Target, a YbaB/EbfC DNA-binding family protein from Tomitella: MADQGMTVESGDGMAAAVESAWTQVERLRGCAEQMRAAVGTGSSADGSVEAEVDGLGMPAALRLHEEVRALRGPELGARVVEAFAAASHDLARRHRAVQVELGLA

Starting minibinder, 84 residues: MSDEEAERFARLPEFVEPSPDGDDPWVEIRLRPGVSIEDLAAAFSGLDPRDLLDDLIRLVALAKDSRRGRRAAAEAVARMLRRR

Folding the sequences together gives this model.
Amino acid sequence: MADQGMTVESGDGMAAAVESAWTQVERLRGCAEQMRAAVGTGSSADGSVEAEVDGLGMPAALRLHEEVRALRGPELGARVVEAFAAASHDLARRHRAVQVELGLA
Amino acid sequence: MSDEEAERFARLPEFVEPSPDGDDPWVEIRLRPGVSIEDLAAAFSGLDPRDLLDDLIRLVALAKDSRRGRRAAAEAVARMLRRR
């Protein structure tokens, strides 16, 4: 029924190429926006510290659980590093998933 | 500590949320943009976690009382993190 389409080769090649390029630019922009909106979360191995990073990978939040009472200061510092490393890893996974979903990975 | 370093630490806490009462209580610290993981780890390494958690729970109670209390609690957290 709808087999009336003109082929791209039939003289509209420049307009089709520009339209295709614009579509890819918009897809890339949408990917970047989704990646910036993503949030990465993670926890230290013992679960005592949770961390959140924003879509740029910057620290955004920490959660301290009761178990931190049993730690010494240097151990708490190590748990903070662990939690943010896990959060950064989670963000990278989410970024990769966005790229794959949009056909850019 | 340099003035720039002090200003960076003074920007760490933006908001402290009360923990839910229950079997697994916790305290959340919202962080201002520009803080680094290295600086956070160093600051927390120099603190006593029991004193920190007790102080944070008390400061959360103050923050629930008023907007002035919330600001005071955020400033208190920043001071605790700066002292090391």
């Amino acid at each position: 029924m709808a087999d009336q389409g003109m082929t791209v080769e039939s003289g509209d090649g420049m307009a089709a190429a520009v339209e295709s390029a614009w579509t890819q630019v918009e897809r890339l922009r949408g990917c970047a926006e989704q990646m910036r909106a993503a949030v990465g979360t993670g926890s230290s191995a013992d679960g005592s510290v949770e961390a959140e990073v924003d879509g740029l990978g910057m620290p955004a939040a920490l959660r301290l659980h009761e178990e931190v009472r049993a730690l010494r200061g240097p151990e708490l510092g190590a748990r903070v590093v662990e939690a943010f490393a896990a959060a950064s890893h989670d963000l990278a996974r989410r970024h990769r998933a966005v790229q794959v979903e949009l056909g850019l990975a | 500590m340099s003035d720039e370093e002090a200003e960076r630490f003074a920007r760490l806490p933006e908001f402290v949320e009360p923990s839910p009462d229950g079997d697994d209580p916790w305290v959340e610290i919202r962080l201002r943009p520009g803080v680094s993981i290295e600086d956070l780890a160093a600051a927390f390494s120099g603190l006593d976690p029991r004193d920190l958690l007790d102080d944070l729970i008390r400061l959360v109670a103050l923050a629930k009382d008023s907007r002035r209390g919330r600001r005071a609690a955020a400033e208190a957290v920043a001071r605790m993190l700066r002292r090391r």

The site centred on a target strand, Ala60 to His65, which paired with the binder's second strand through backbone hydrogen bonds. Beside it, the binder's second and third helices covered a hydrophobic surface that included target Pro59, Leu62, Leu76, Val80 and Phe84, with charged residues at its rim. Every structure and binding outcome described here was computed, not measured.

## Proline at 29

The first mutant had proline in place of Ile29, whose backbone hydrogen-bonded to target Leu62. Predicted binding was far worse than that of the running best, the starting design. No reliable bound arrangement emerged. Proline lacks an amide hydrogen and probably disrupted the strand pairing.

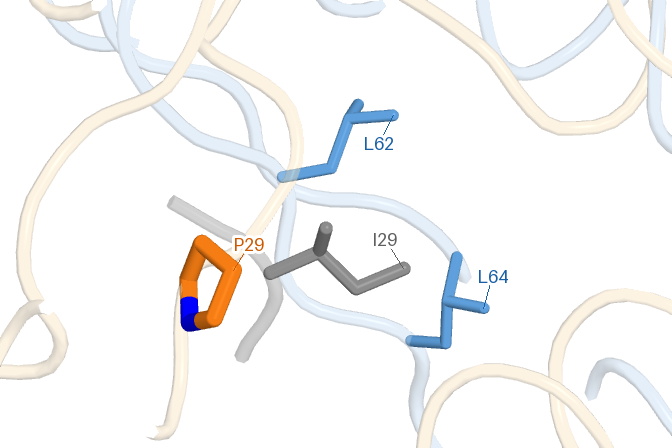
Proline (orange) in place of Ile29 (gray), overlaid on the earlier pose beside target Leu62 and Leu64 (blue). Here and below, any dashes link polar atoms that lie close in one sampled model; the text goes by what most predictions agree on, which may be fewer bonds.

## Glutamate at 30, isoleucine at 40

Glutamate replaced Arg30, which formed a salt bridge with target Glu52, and isoleucine replaced Leu40, which lay against target Pro59 and Phe84. The pair hurt predicted binding. Ile40 kept both contacts, but the bridge vanished, as did another between binder Glu28 and target Arg63. Charge reversal was a plausible, though not isolated, cause.

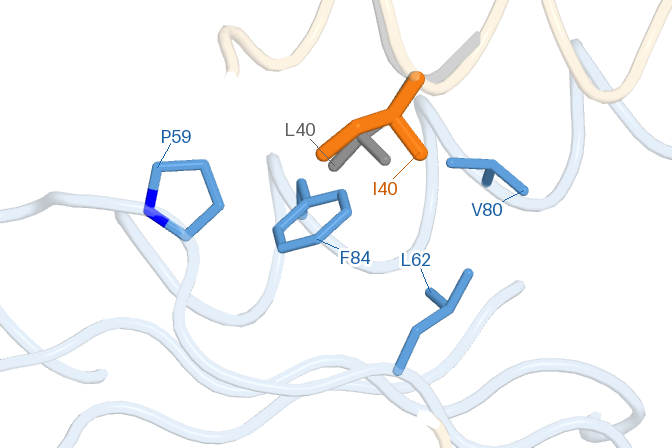
Isoleucine in place of Leu40, with target Pro59 and Phe84.

## Alanine at 30

With alanine in place of the salt-bridging Arg30 as the only substitution, modelled binding suffered. Ala30 only grazed target Ala60, suggesting that arginine's reach to target Glu52 and Ala61 mattered in itself.

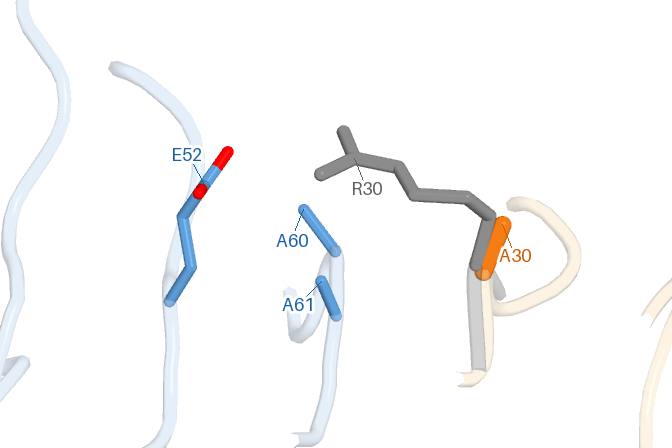
Alanine in place of Arg30, with target Glu52, Ala60 and Ala61.

## Serine at 44, tyrosine at 56

Serine replaced Phe44, which rested on target Leu62, Leu76 and Val80, and tyrosine replaced Leu56, which brushed target Leu64. Together they greatly weakened predicted binding. Tyr56 settled against target Leu64, but Ser44 retained only target Leu76, probably leaving a hydrophobic hollow unfilled.

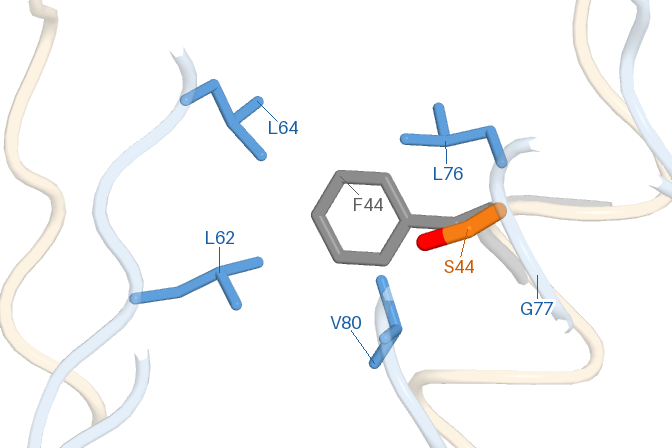
Serine in place of Phe44, with target Leu62, Leu76 and Val80.

## Aspartate at 30, threonine at 35

This mutant carried aspartate in place of Arg30, the partner of target Glu52, and threonine in place of Val35, which skimmed target Met58 and Pro59. Computed binding dropped. Both salt bridges along the strand were again lost, consistent with a preference for arginine, although threonine's share was unknown.

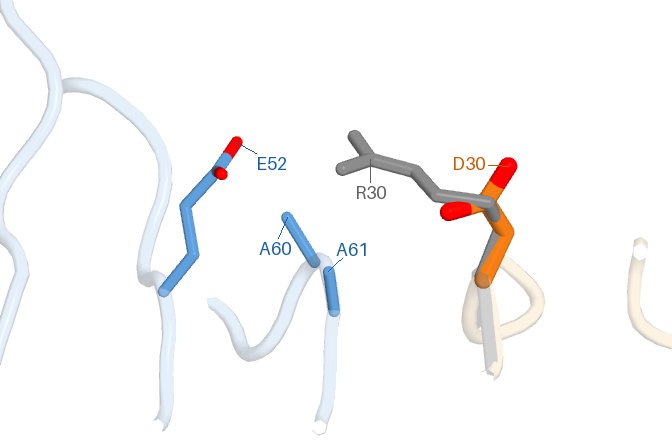
Aspartate in place of Arg30, with target Glu52, Ala60 and Ala61.

## Tyrosine at 26, tryptophan at 29

Tyrosine replaced Trp26, which lay across target Arg63 and His65, and tryptophan replaced Ile29, the backbone partner of target Leu62. Predicted binding was far worse than that of the running best. The binder could not be placed with confidence. Bulk at position 29 may have obstructed pairing, but either substitution could have been responsible.

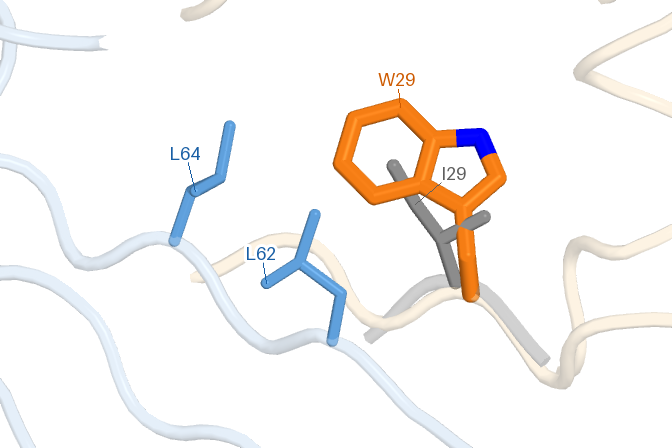
Tryptophan in place of Ile29, with target Leu62 and Leu64.

## Phenylalanine at 31

Phenylalanine took the place of Leu31, which touched target Pro59, Ala60 and Ala61. The substitution helped predicted binding, and this mutant became the running best. Phe31 kept the backbone hydrogen bond to target Ala60 and lay against target Ala61 and Leu62, while binder Ile37 gained target Pro59. Fuller hydrophobic packing apparently outweighed a lost backbone bond between binder Pro25 and target Glu66.

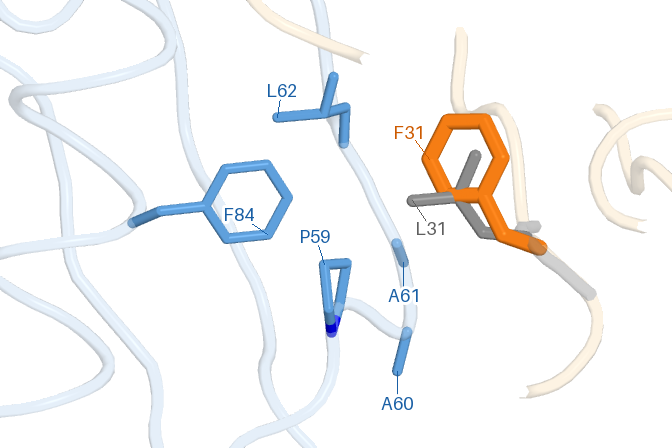
Phenylalanine in place of Leu31, with target Pro59, Ala60, Ala61 and Leu62.

## Leucine at 24

Leucine replaced Asp24, a loop residue hydrogen-bonded to target His65 and near the like charge of target Glu67. Modelled binding was essentially unaffected, and Asp24 stayed. Leu24 scarcely reached the histidine, so the lost bond and the relieved repulsion may have cancelled.

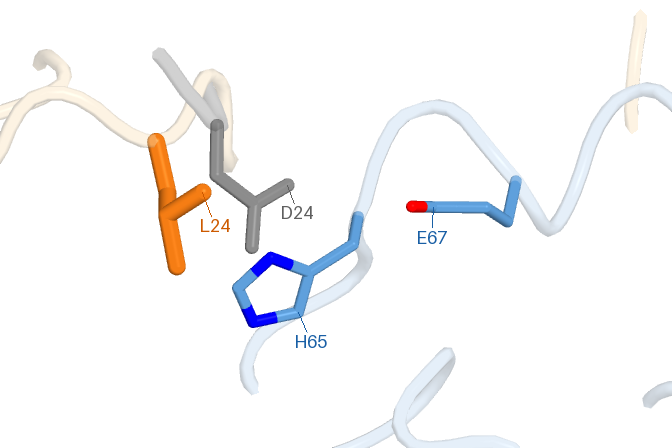
Leucine in place of Asp24, with target His65 and Glu67.

## Phenylalanine at 47

Phenylalanine in place of Leu47, a loop residue that grazed target Gly73, left predicted binding about as it was and was not retained. The ring made the same glancing contact, apparently finding no further surface to cover.

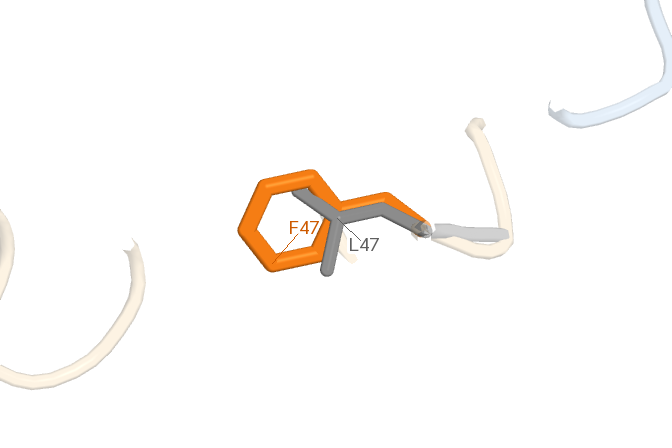
Phenylalanine in place of binder Leu47.

## Tryptophan at 44, valine at 52

Tryptophan replaced Phe44, seated on target Leu62, Leu76 and Val80, and valine replaced Leu52, which touched target Leu64. Computed binding dropped steeply. Trp44 added target Leu64 to the old contacts, but Val52 had no lasting partner and binder Leu40 lost target Pro59. The larger ring may have disturbed neighbouring packing, or the shorter valine may have left a gap.

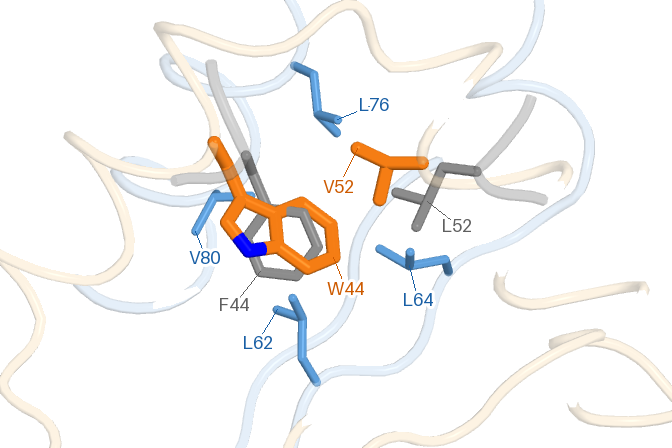
Tryptophan and valine in place of Phe44 and Leu52, with target Leu62, Leu64, Leu76 and Val80.

## Threonine at 29, tyrosine at 40

Threonine replaced Ile29, paired with target Leu62, and tyrosine replaced Leu40, set against target Pro59 and Phe84. Predicted binding was far worse than that of the running best. As with the other mutants at position 29, no dependable complex emerged. Hydroxyl groups in hydrophobic surroundings, or tyrosine's bulk, could have contributed.

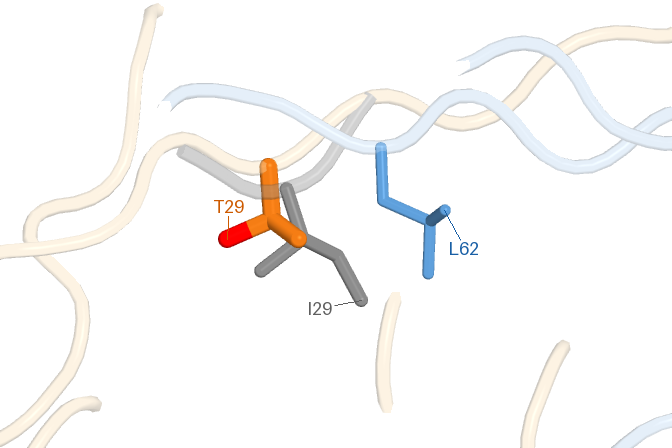
Threonine in place of Ile29, with target Leu62.

## Tyrosine at 37, isoleucine at 45

Tyrosine replaced Ile37, which rested on target Pro59 and Phe84, and isoleucine replaced Ser45, which brushed target Gly73, Pro74 and Gly77. The pair severely hurt predicted binding. Ile45 made no steady contact, yet Tyr37 kept both partners and added a hydrogen bond to the backbone of target Gly57. The contacts did not explain so large a loss.

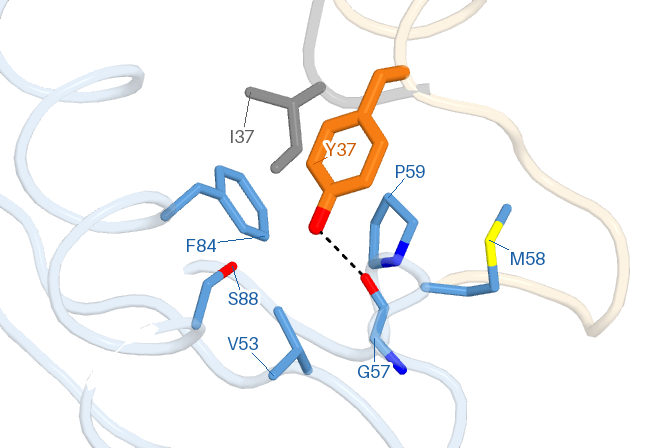
Tyrosine in place of Ile37, with target Gly57, Pro59 and Phe84.

## Leucine at 37, methionine at 40

Leucine stood in place of Ile37 and methionine in place of Leu40, both of which had touched target Pro59 and Phe84. Modelled binding suffered greatly. Met40 kept both contacts, but Leu37 lost the proline and binder Leu52 left target Leu64. This patch seemed to demand a particular shape as well as hydrophobicity.

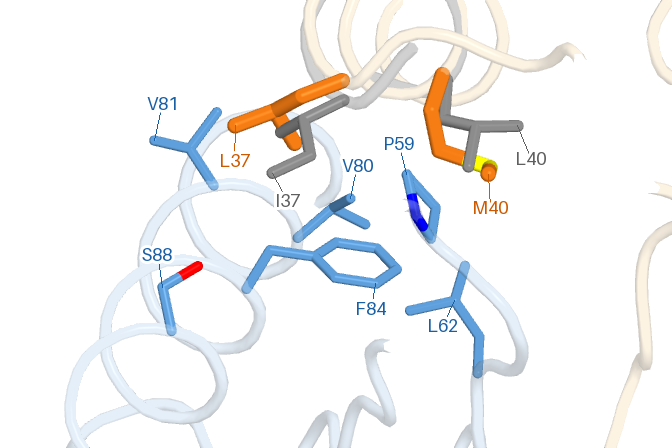
Leucine and methionine in place of Ile37 and Leu40, with target Pro59 and Phe84.

## Phenylalanine at 53, serine at 60

Phenylalanine replaced Leu53, which lay against target Glu66, Val68 and Arg69, and serine replaced Val60, which had no steady target contact. The pair strengthened predicted binding and joined Phe31 in the running best. Phe53 additionally reached target Leu64 and His65, and binder Pro25 regained its backbone bond to target Glu66, although binder Leu52 lost target Leu64. The ring's broader coverage was a plausible reason, but neither substitution was tried alone.

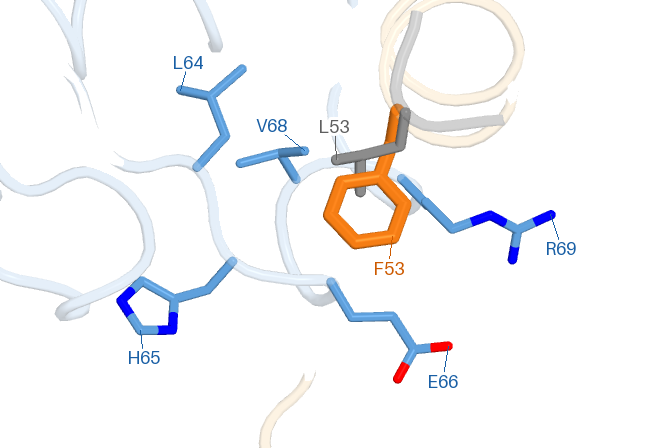
Phenylalanine in place of Leu53, with target Leu64, His65, Glu66, Val68 and Arg69.

## Isoleucine at 40 and 47

Isoleucine replaced both Leu40, on target Pro59 and Phe84, and Leu47, just within reach of target Gly73. Computed binding dropped. Both positions kept their contacts, which therefore offered no explanation. Isoleucine branches close to the backbone and may have suited the helix at position 40 less well.

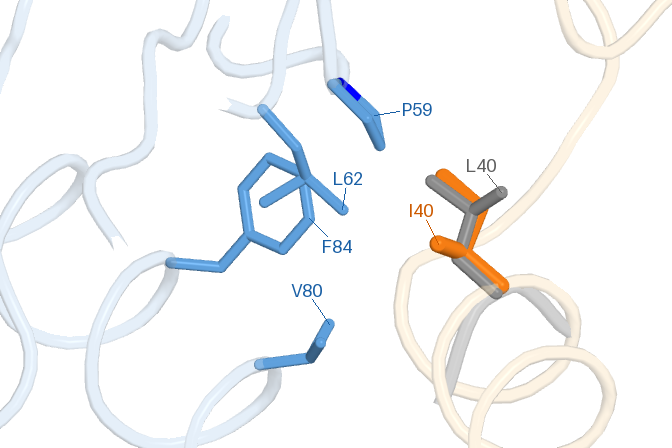
Isoleucine in place of Leu40, with target Pro59, Leu62, Val80 and Phe84.

## Histidine at 50

Histidine took the place of Arg50, which lay against target Arg69 despite their like charges. Predicted binding was on par with that of the running best, which kept Arg50. His50 preserved the contact and added a hydrogen bond to the same residue, perhaps worth little where water could compete.

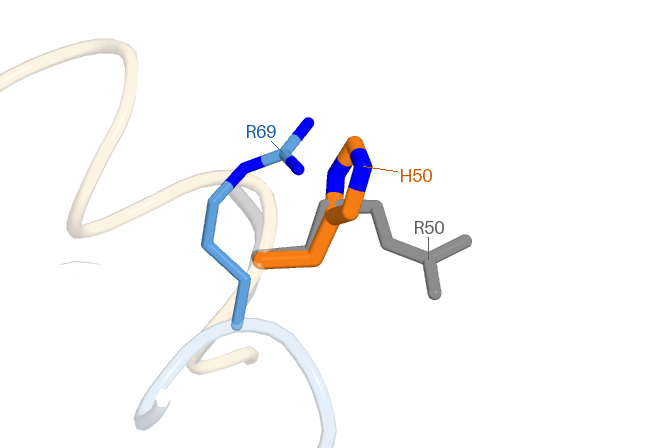
Histidine in place of Arg50, with target Arg69.

## Valine at 81

Valine replaced Leu81, which sat in the binder's fourth helix without lasting target contact. The substitution hurt predicted binding. Val81 likewise had no steady partner, and binder Leu52 regained target Leu64, so the contacts did not account for the decline. The binder's own fold may have been affected.

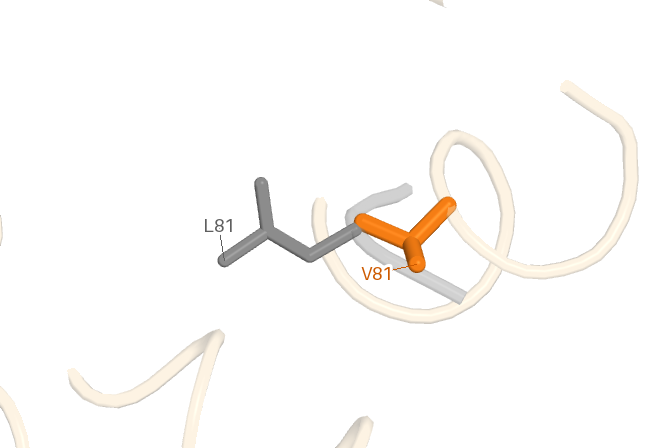
Valine in place of binder Leu81.

## Glutamate at 30 and isoleucine at 40 revisited

Glutamate again replaced Arg30, bridged to target Glu52, and isoleucine replaced Leu40, on target Pro59 and Phe84, now alongside binder Phe31, Phe53 and Ser60. Modelled binding suffered. Ile40 kept its partners while Glu30 lost the bridge, echoing every other mutant at position 30, though isoleucine may have shared the cost.

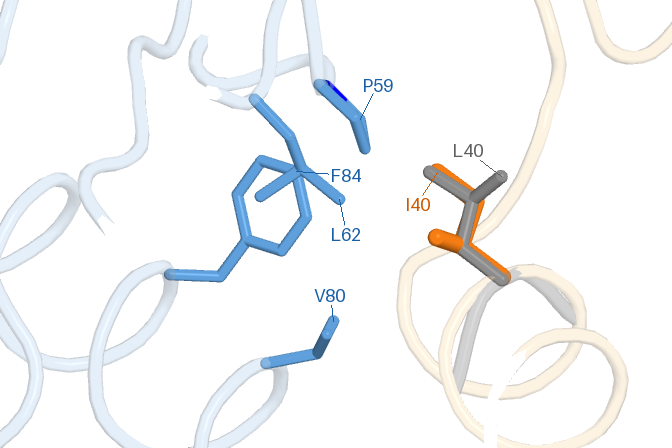
Isoleucine in place of Leu40, with target Pro59 and Phe84.

## The resulting design

The overall best carried phenylalanine in place of Leu31 and of Leu53, and serine in place of Val60. It was predicted to bind far better than the starting design, with a confidently modelled interface.

Its sequence: MSDEEAERFARLPEFVEPSPDGDDPWVEIRFRPGVSIEDLAAAFSGLDPRDLFDDLIRLSALAKDSRRGRRAAAEAVARMLRRR

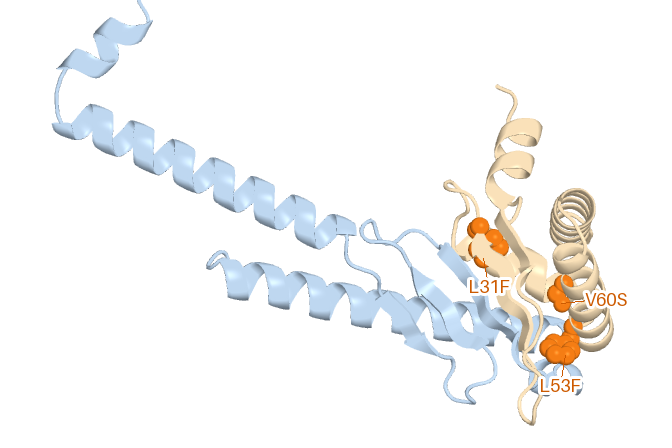
The whole final complex, with the target pale blue, the binder pale orange and the substituted side chains as orange spheres.

The predictions favored a binder strand paired through Val27, Ile29 and Phe31 with target Leu64, Leu62 and Ala60, with phenylalanine preferred to leucine at 31. They also favored a long, positive side chain at 30, facing target Glu52. Binder Glu28 and Asp54 bridged to target Arg63 and Arg69, but were never varied.

Over the hydrophobic surface, the favored binder residues were Ile37 and Leu40 against target Pro59 and Phe84, and Phe44 against target Leu62, Leu76 and Val80. An aromatic ring at 53, introduced together with Ser60, covered the end of the target strand and the adjoining helix. Binder positions 24, 47 and 50 each tolerated the substitution tried there alone.

The predictions argued against proline in the pairing strand, removal of Arg30 and valine at 81. Paired substitutions also counselled against other replacements of Ile29, and against changing size or branching at 37, 40 and 44, even among hydrophobic residues.